# Mutating a nanobody against an Actinomycetes glyoxalase

Target, a glyoxalase from Actinomycetes: MRLHHVQVGCPRGGEDDARRFYGEGLGMVEVDKPPLLAGRGGCWFRSYADDRAGGRVVAAEIHVGVDVPATPGRRAHPALVVDHVQELEDIARRLRDLGFVVDTTERHTFPGYERFHAVDAAGNRVEVMAEAGAGRSGDR

Starting nanobody binder, numbered sequentially rather than by an antibody scheme: QLQLVESGGGLVQAGGSLRLSCTASGSVYAMGWFRQGPGKEREFVAYINVRIGRTYYADSVKGRFTISRDNAKNTLYLQMNSLKSEDTAVYYCAAYGFTNVLEPVWGKGTRVTVSS

Co-folded model of the target and the binder:
């Protein structure tokens, strides 16, 4: 079993704000919706990873749906893993520069990771995390 | 400390209009309105992302309610038009600060009663 995608909601006409968050902020790639679904509004985003043969596979996929119920104040959220703590910090800076809120109060509360939570334009919570650096001491 | 003061509730006849206000004492990135009807769970009504200026409405209020904000007064409004008996509830203001972004601060609520 593997995760295919997570759906989040946005208001009708909110697709450009979703592009700012998931595209510009998170660095995900917008992809075309299947032709049968293209008339519903919304936008789809992917991130990719290399496979063992040097090809490219879909690593994560987020579907932003118009008229999907909003989740302001809900705890349910996707968490996305990035390769390095520096990438985590770069994403946090891009999100803040775009006007989105980034919350770092939980940065060190998940063993083996550094992380932050952010909120998109519609109030959906998103977590971004990276494996902490090598050589971590148990006394620190 | 983020604090909220709501006002504007009251008794109104069906088809009438009412405007709710909520003043925040501190910096917020978003504000919203929720309501709780008799014997019901609290439900989402409207949301504004203050930093990017986007609004969102529950389907049950679209076209009848308008959320807005006066930045100079740090005040959120809910203009409620074409009111129905189903809109009878205690209306709560919610404000979202920059610490613990998923835990809103709640107002005390203001009662709206829509009579036939």
């Amino acid at each position: 079993m593997r995760l295919h995608h997570v759906q989040v909601g946005c208001p009708r006409g909110g697709e450009d704000d979703a592009r700012r968050f998931y595209g510009e902020g998170l660095g995900m790639v917008e992809v075309d919706k299947p032709p049968l679904l293209a008339g519903r509004g919304g936008c789809w985003f992917r991130s990719y990873a290399d496979d063992r043969a040097g090809g490219r596979v879909v690593a994560a996929e987020i579907h932003v749906g118009v008229d999907v119920p909003a989740t302001p104040g809900r705890r349910a959220h996707p968490a996305l893993v990035v390769d390095h703590v520096q990438e985590l910090e770069d994403i946090a800076r891009r999100l803040r520069d775009l006007g989105f809120v980034v919350d770092t109060t939980e940065r060190h509360t998940f063993p083996g990771y550094e992380r932050f939570h952010a909120v998109d334009a519609a109030g959906n919570r998103v977590e971004v995390m990276a494996e902490a650096g090598a050589g971590r001491s148990g006394d620190r | 400390q983020l604090q909220l003061v709501e006002s504007g509730g009251g008794l109104v006849q069906a088809g009438g209009s009412l405007r709710l206000s909520c003043t925040a004492s501190g910096s917020v990135y978003a504000m919203g309105w929720f309501r709780q009807g008799p014997g019901k769970e609290r439900e989402f009504v409207a949301y504004i992302n203050v930093r990017i200026g986007r609004t969102y409405y529950a389907d049950s209020v679209k076209g009848r309610f308008t959320i807005s904000r006066d930045n100079a007064k740090n005040t959120l409004y809910l203009q409620m038009n074409s009111l129905k008996s189903e809109d009878t509830a205690v209306y709560y203001c919610a404000a979202y600060g920059f610490t613990n972004v998923l835990e809103p601060v709640w107002g005390k609520g203001t009662r709206v009663t829509v009579s036939s």

Every structure and outcome here is computed, and none comes from a measurement.

1. What do the binder mutations Asn49→Phe, Arg54→Lys and Asn100→Tyr do to the strength of the complex? Prediction: They weaken it. They add aromatic rings to the binding loops CDR2 and CDR3 and exchange one positive side chain for another. Neither design can be placed reliably on the target, so contacts offer no explanation. The start remains the running best.

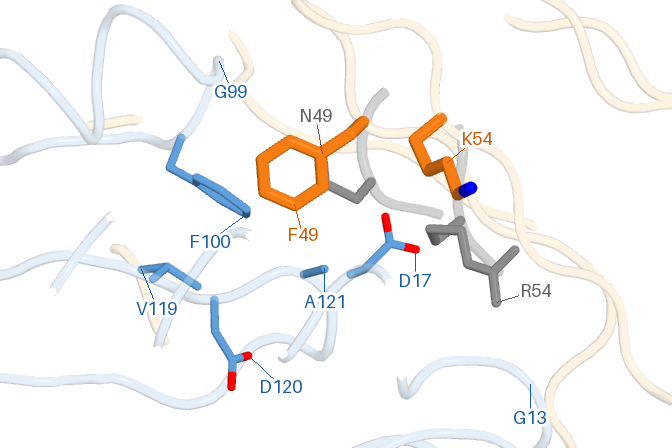
Asn49→Phe and Arg54→Lys, with old side chains in gray, new ones in orange, and target residues including Asp17, Phe100 and Ala121 in blue. These views use one predicted model apiece and draw its polar contacts as dashes; the text follows the consensus of the predictions, so the two can differ.

2. Are Tyr47→Asp, Asn100→Gly and Leu102→Phe a good or bad idea for binding? Prediction: A bad idea; binding drops. An acid replaces a ring just before CDR2, while CDR3 gains a flexible glycine and a bulkier hydrophobe. With the binding geometry still uncertain, the cause is unknown, and the start is kept.

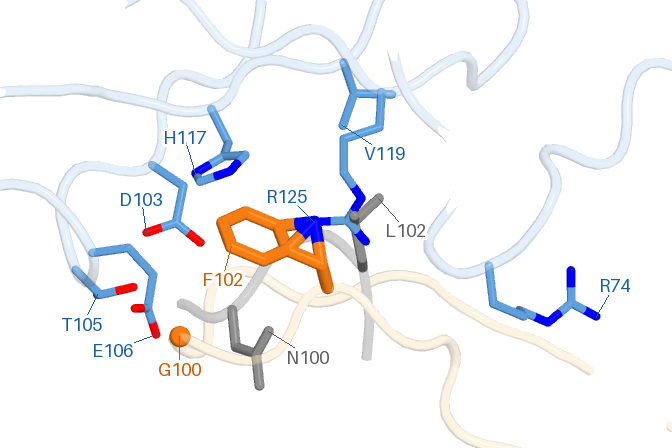
Leu102→Phe and Asn100→Gly, shown with target Glu106, His117 and Arg125.

3. What verdict would you give Ile52→Leu and Pro104→Trp? Prediction: Favourable; binding goes up. A well-defined complex appears, with Leu52 in CDR2 against target Gly99, Phe100 and Ala121, and Trp104 in CDR3 against target Pro72 and Gly73. Both hydrophobic side chains plausibly suit these nonpolar loop surfaces, though their contributions cannot be separated. This candidate becomes the running best.

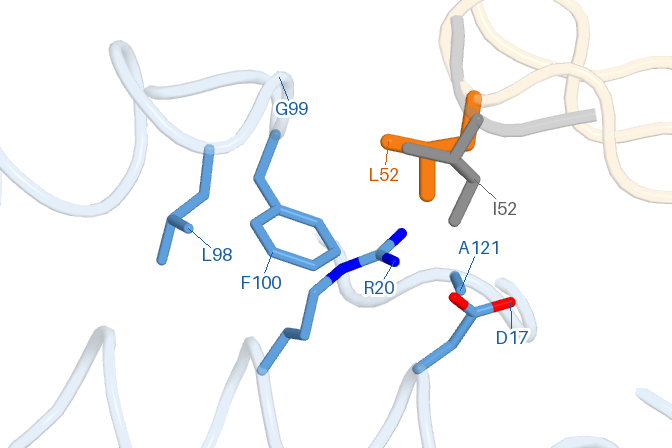
Ile52→Leu, shown with target Gly99, Phe100 and Ala121.

4. Does a candidate with Tyr56→Val and Trp104→Tyr retain, exceed or fall short of the binding of the running best? Prediction: It falls far short. Tyr56, just after CDR2, lies against target Pro11 and hydrogen-bonds to Asp17 in a target helix. Valine cannot make that bond, and tyrosine offers target Pro72 and Gly73 less surface than tryptophan. Either could explain why the candidate no longer docks reliably, and both are discarded.

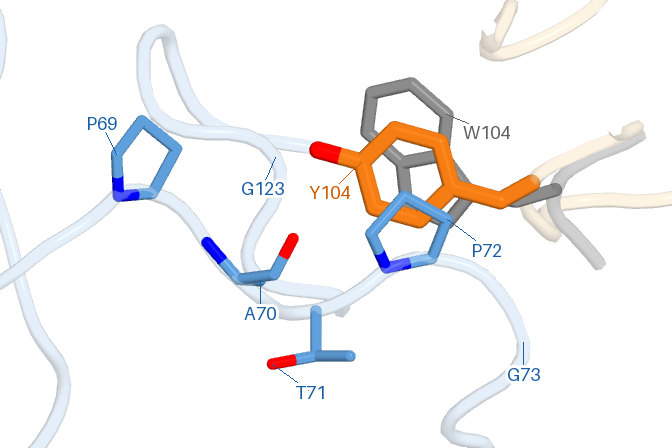
Trp104→Tyr laid onto the earlier design's pose, with target Pro69, Pro72 and Gly73.

5. Does a candidate with Ala30→Leu and Phe98→Pro lose affinity? Prediction: No, it gains affinity. Leu30 in CDR1 grazes target Ala121, Ala122 and Gly123, whereas alanine makes no lasting contact. Pro98 in CDR3 only brushes target Val101, against which phenylalanine packs. Elsewhere, binder Asp59 gains a salt bridge to target Arg12, perhaps offsetting the lost packing of Arg51 on target Gly99 and Ala94 on target Pro72, and Tyr96's lost hydrogen bond to the target Gly123 backbone. Both mutations are kept.

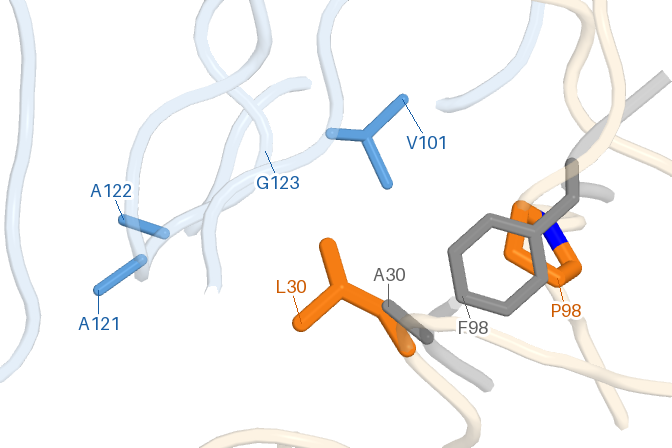
Ala30→Leu and Phe98→Pro, shown with target Val101, Ala121, Ala122 and Gly123.

6. What do Tyr29→Asn and Arg51→Lys do to the strength of the complex? Prediction: They weaken it greatly. Tyr29 in CDR1 rests on target Phe100, Val101 and Val119 and hydrogen-bonds to the target backbone at Val119 and Asp120. Arg51 only skims the surface, so asparagine's short reach and missing ring are the likelier reason that no dependable complex forms. Neither mutation is kept.

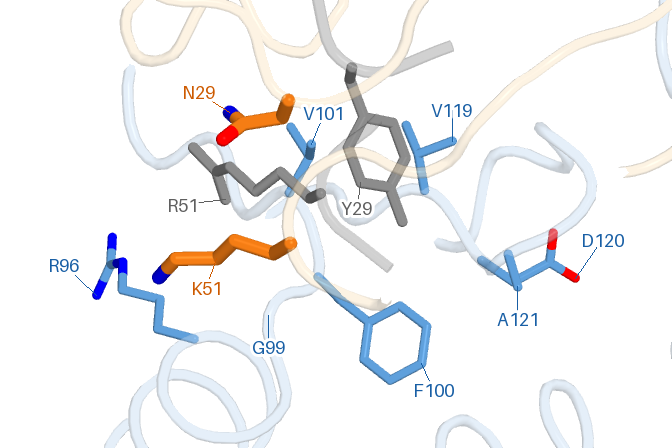
Tyr29→Asn and Arg51→Lys, shown with target Gly99, Phe100, Val101 and Val119.

7. Are Tyr29→Ile, Leu30→Phe and Tyr56→Phe a good or bad idea for binding? Prediction: A bad idea; binding drops sharply. Two tyrosine hydroxyls disappear, one serving the target backbone at Val119 and Asp120, the other target Asp17. Phe30 may also crowd the target's Ala121 loop, but the candidate's placement is too uncertain to tell. The running best stands.

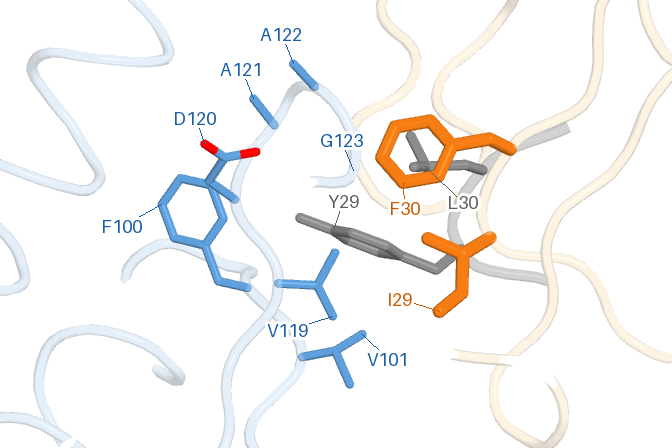
Tyr29→Ile and Leu30→Phe, shown with target Phe100, Val119, Asp120 and Ala121.

8. What verdict would you give Tyr29→Phe and Trp104→Met? Prediction: Unfavourable; binding goes down. Phe29 still meets target Val101 and Val119 but loses target Phe100 and the backbone hydrogen bonds. Met104 lets go of target Pro72, which may prefer a flat ring, and binder Asn49 loses its bond to the target Ala121 backbone. New contacts from binder Arg51 and Val101 apparently fail to compensate, and the candidate is dropped.

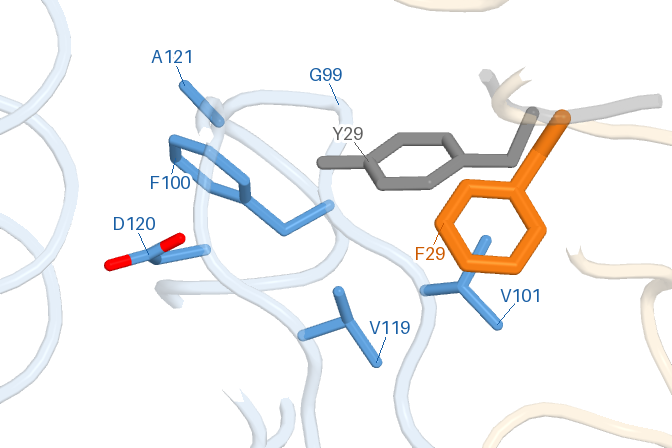
Tyr29→Phe, shown with target Phe100, Val101, Val119 and Asp120.

9. Does a candidate with Tyr29→Phe, Tyr96→Phe and Pro98→Val retain, exceed or fall short of the binding of the running best? Prediction: It falls far short. Position 29 again loses its hydroxyl, as does Tyr96, which leans on target Val119, and removing proline may loosen CDR3. Phe29 allows a defined complex in candidate 8, so the lack of one here suggests that the CDR3 mutations contribute. None is kept.

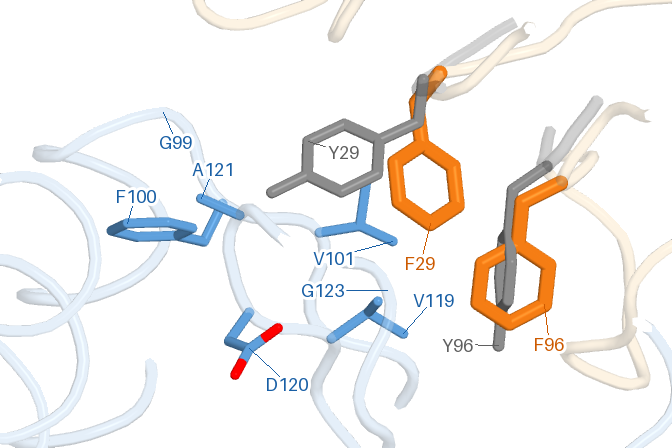
Tyr29→Phe and Tyr96→Phe, shown with target Val101, Val119 and Gly123.

10. Does a candidate with Leu30→Tyr, Arg51→Asn and Leu52→Tyr lose affinity? Prediction: Yes, a great deal. Leu30 and Arg51 touch the target lightly, while Leu52 nestles against target Gly99, Phe100 and Ala121. The tyrosines may be too large for these sites, though there is no trustworthy geometry to confirm it. The running best is unchanged.

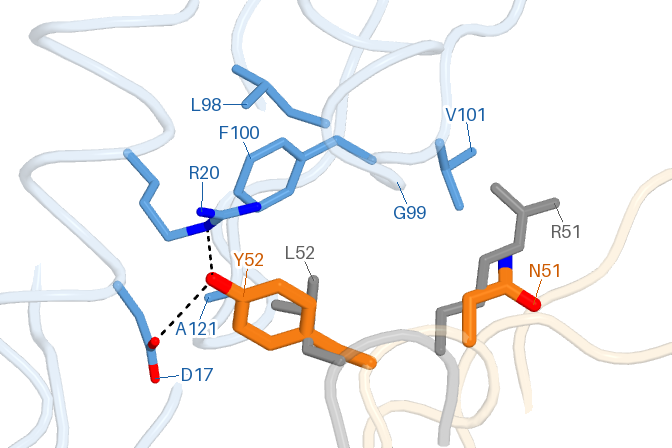
Leu52→Tyr and Arg51→Asn, shown with target Leu98, Gly99, Phe100 and Ala121.

11. What do Tyr47→Leu, Arg51→Asn and Glu103→Asp do to the strength of the complex? Prediction: They strengthen it. Leu47 settles on target Ala122, giving up tyrosine's contacts with target Pro11 and Pro69 and its bond to the target Ala121 backbone. Asn51 replaces arginine's glancing touch with a hydrogen bond to the target Gly99 backbone, plausibly a good use of a short amide. Binder Asp103 newly grazes target Arg74, and binder Val101 gains packing against target Val119. All three mutations carry forward, with the credit undivided.

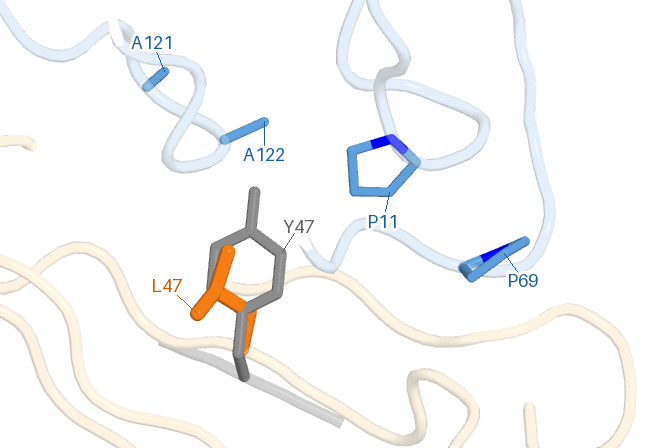
Tyr47→Leu, shown with target Pro11, Pro69, Ala121 and Ala122.

12. Are Leu52→Gln and Pro98→Ala a good or bad idea for binding? Prediction: A bad idea; binding drops steeply. Gln52 leaves leucine's patch of target Gly99, Phe100 and Ala121 for faint contact with target Asp17, Arg20 and Leu98. Binder Asn49 also loses its backbone bond to target Ala121. Ala98 brushes target Val101 just as proline does, so lost hydrophobic packing at 52 is the likelier cause. Both mutations are discarded.

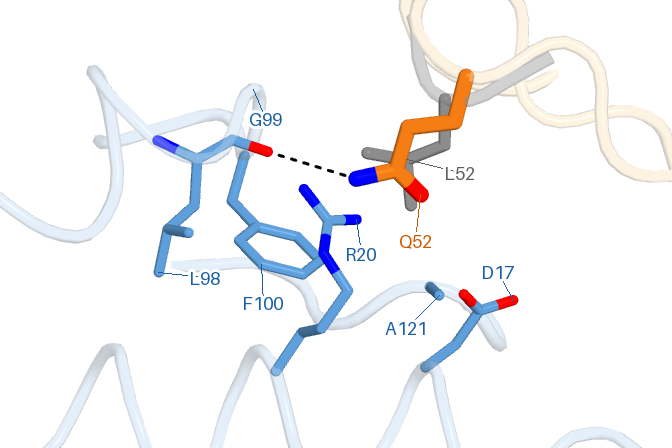
Leu52→Gln, shown with target Asp17, Arg20, Leu98 and Phe100.

13. What verdict would you give Leu30→Trp and Asn49→Ser? Prediction: Strongly unfavourable; binding goes far down. Leu30 skims target Val119 through Gly123, where tryptophan may not fit, and serine may be too short to copy Asn49's bond to the target Ala121 backbone. Both explanations are tentative because the candidate has no reliable placement. The running best stays.

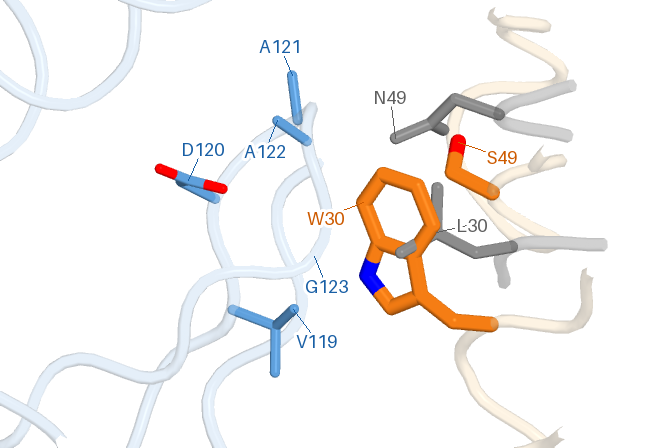
Leu30→Trp and Asn49→Ser, shown with target Val119 through Gly123.

14. Does a candidate with Tyr96→Leu and Thr99→Ser retain, exceed or fall short of the binding of the running best? Prediction: It exceeds it. Leu96 keeps tyrosine's packing against target Val119 but not Gly123. Ser99 lightly meets target Asp103 and Thr105, whereas threonine has no stable contact, and binder Val101 now reaches target His117. The smaller side chains may together let CDR3 sit better against the target's strands. Both are kept.

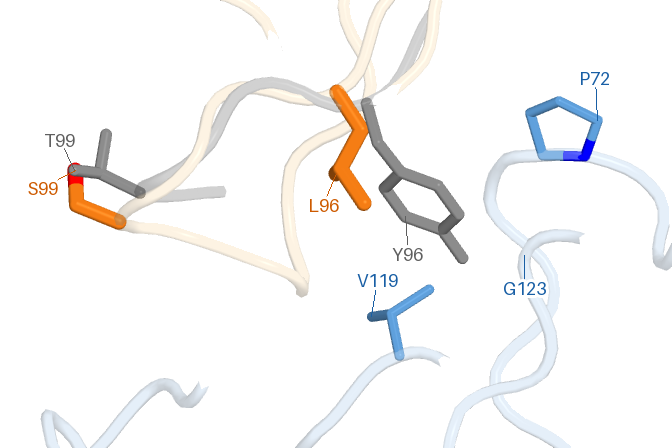
Tyr96→Leu and Thr99→Ser, shown with target Pro72, Val119 and Gly123.

15. Does a candidate with Asn51→Val and Tyr56→Val lose affinity? Prediction: Yes, affinity is lost. Val51 rests on target Gly99 and Val56 on target Pro11 and Pro69, but the hydrogen bonds to target Gly99 and Asp17 are gone. Binder Leu47 shifts from target Ala122 to Pro69, Leu52 loses target Gly99, and Leu102 gains a backbone bond to target Arg125. Packing seems a poor substitute for the two polar links, and the candidate is set aside.

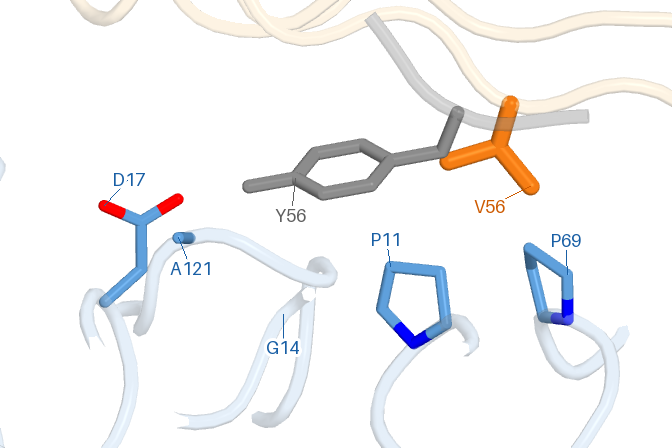
Tyr56→Val, shown with target Pro11, Asp17 and Pro69.

16. What do Tyr29→Phe and Pro98→Tyr do to the strength of the complex? Prediction: They weaken it. Phe29 again forfeits target Phe100 and the backbone hydrogen bonds. Tyr98 packs more fully than proline against target Val101, but binder Val101 loses its packing against target Val101 and His117 and its backbone bond to target Asp103. The new ring may displace this neighbour in CDR3. Neither mutation is kept.

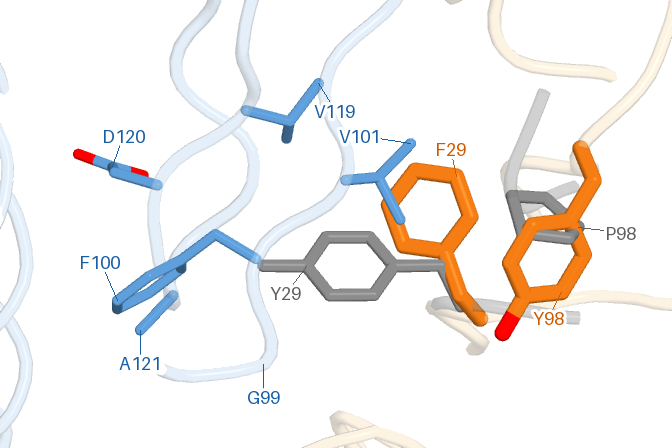
Tyr29→Phe and Pro98→Tyr, shown with target Phe100, Val101 and Val119.

17. Are Tyr29→Asp and Asn49→Ile a good or bad idea for binding? Prediction: A bad idea; binding drops sharply. Aspartate would put a charge where tyrosine meets nonpolar target Phe100, Val101 and Val119, and isoleucine's side chain cannot hydrogen-bond to target Ala121. Either could account for the absence of a well-defined complex. The running best stands.

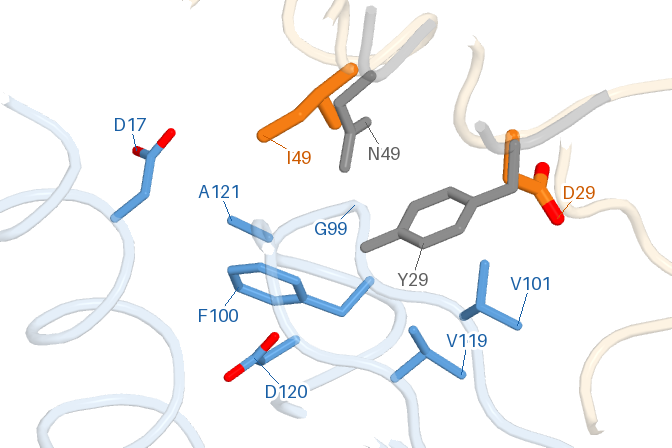
Tyr29→Asp and Asn49→Ile, shown with target Phe100, Val119, Asp120 and Ala121.

Candidate 14 is the best overall, with a confidently modelled interface and far better predicted binding than the start. It carries Ala30→Leu, Tyr47→Leu, Arg51→Asn, Ile52→Leu, Tyr96→Leu, Phe98→Pro, Thr99→Ser, Glu103→Asp and Pro104→Trp.

Final sequence: QLQLVESGGGLVQAGGSLRLSCTASGSVYLMGWFRQGPGKEREFVALINVNLGRTYYADSVKGRFTISRDNAKNTLYLQMNSLKSEDTAVYYCAALGPSNVLDWVWGKGTRVTVSS

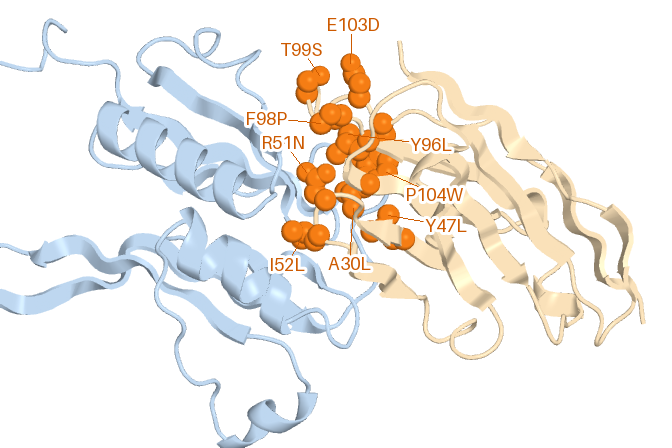
The whole final complex, with the target in pale blue, the binder in pale orange and side chains that differ from the start as orange spheres.

Against this target, the predictions favour hydrophobic packing secured by hydrogen bonds, many of them to the target's backbone. Binder position 29 calls for tyrosine, whose ring covers target Phe100, Val101 and Val119 while its hydroxyl bonds to the backbone. Tyr56 similarly pairs packing against target Pro11 with a bond to target Asp17. The short amides of Asn49 and Asn51 suit the target backbone at Ala121 and Gly99, and binder Arg54 and Asp59 form salt bridges with target Asp17 and Arg12, respectively.

For packing, the predictions favour leucine at 52 against target Gly99, Phe100 and Ala121, and tryptophan at 104, which joins binder Phe34 and Trp106 around target Pro72. Leucines at 30, 47 and 96 and a compact residue at 98 accompany the gains, while binder Val101 and Leu102 extend the interface to target His117 and Arg125.

The predictions argue against removing the hydrogen-bonding groups at 29, 49, 51 or 56, making 52 polar, shrinking 104, or placing aromatic rings at 30, 52 or 98. Every candidate combines mutations, so each of these single-position preferences is an inference.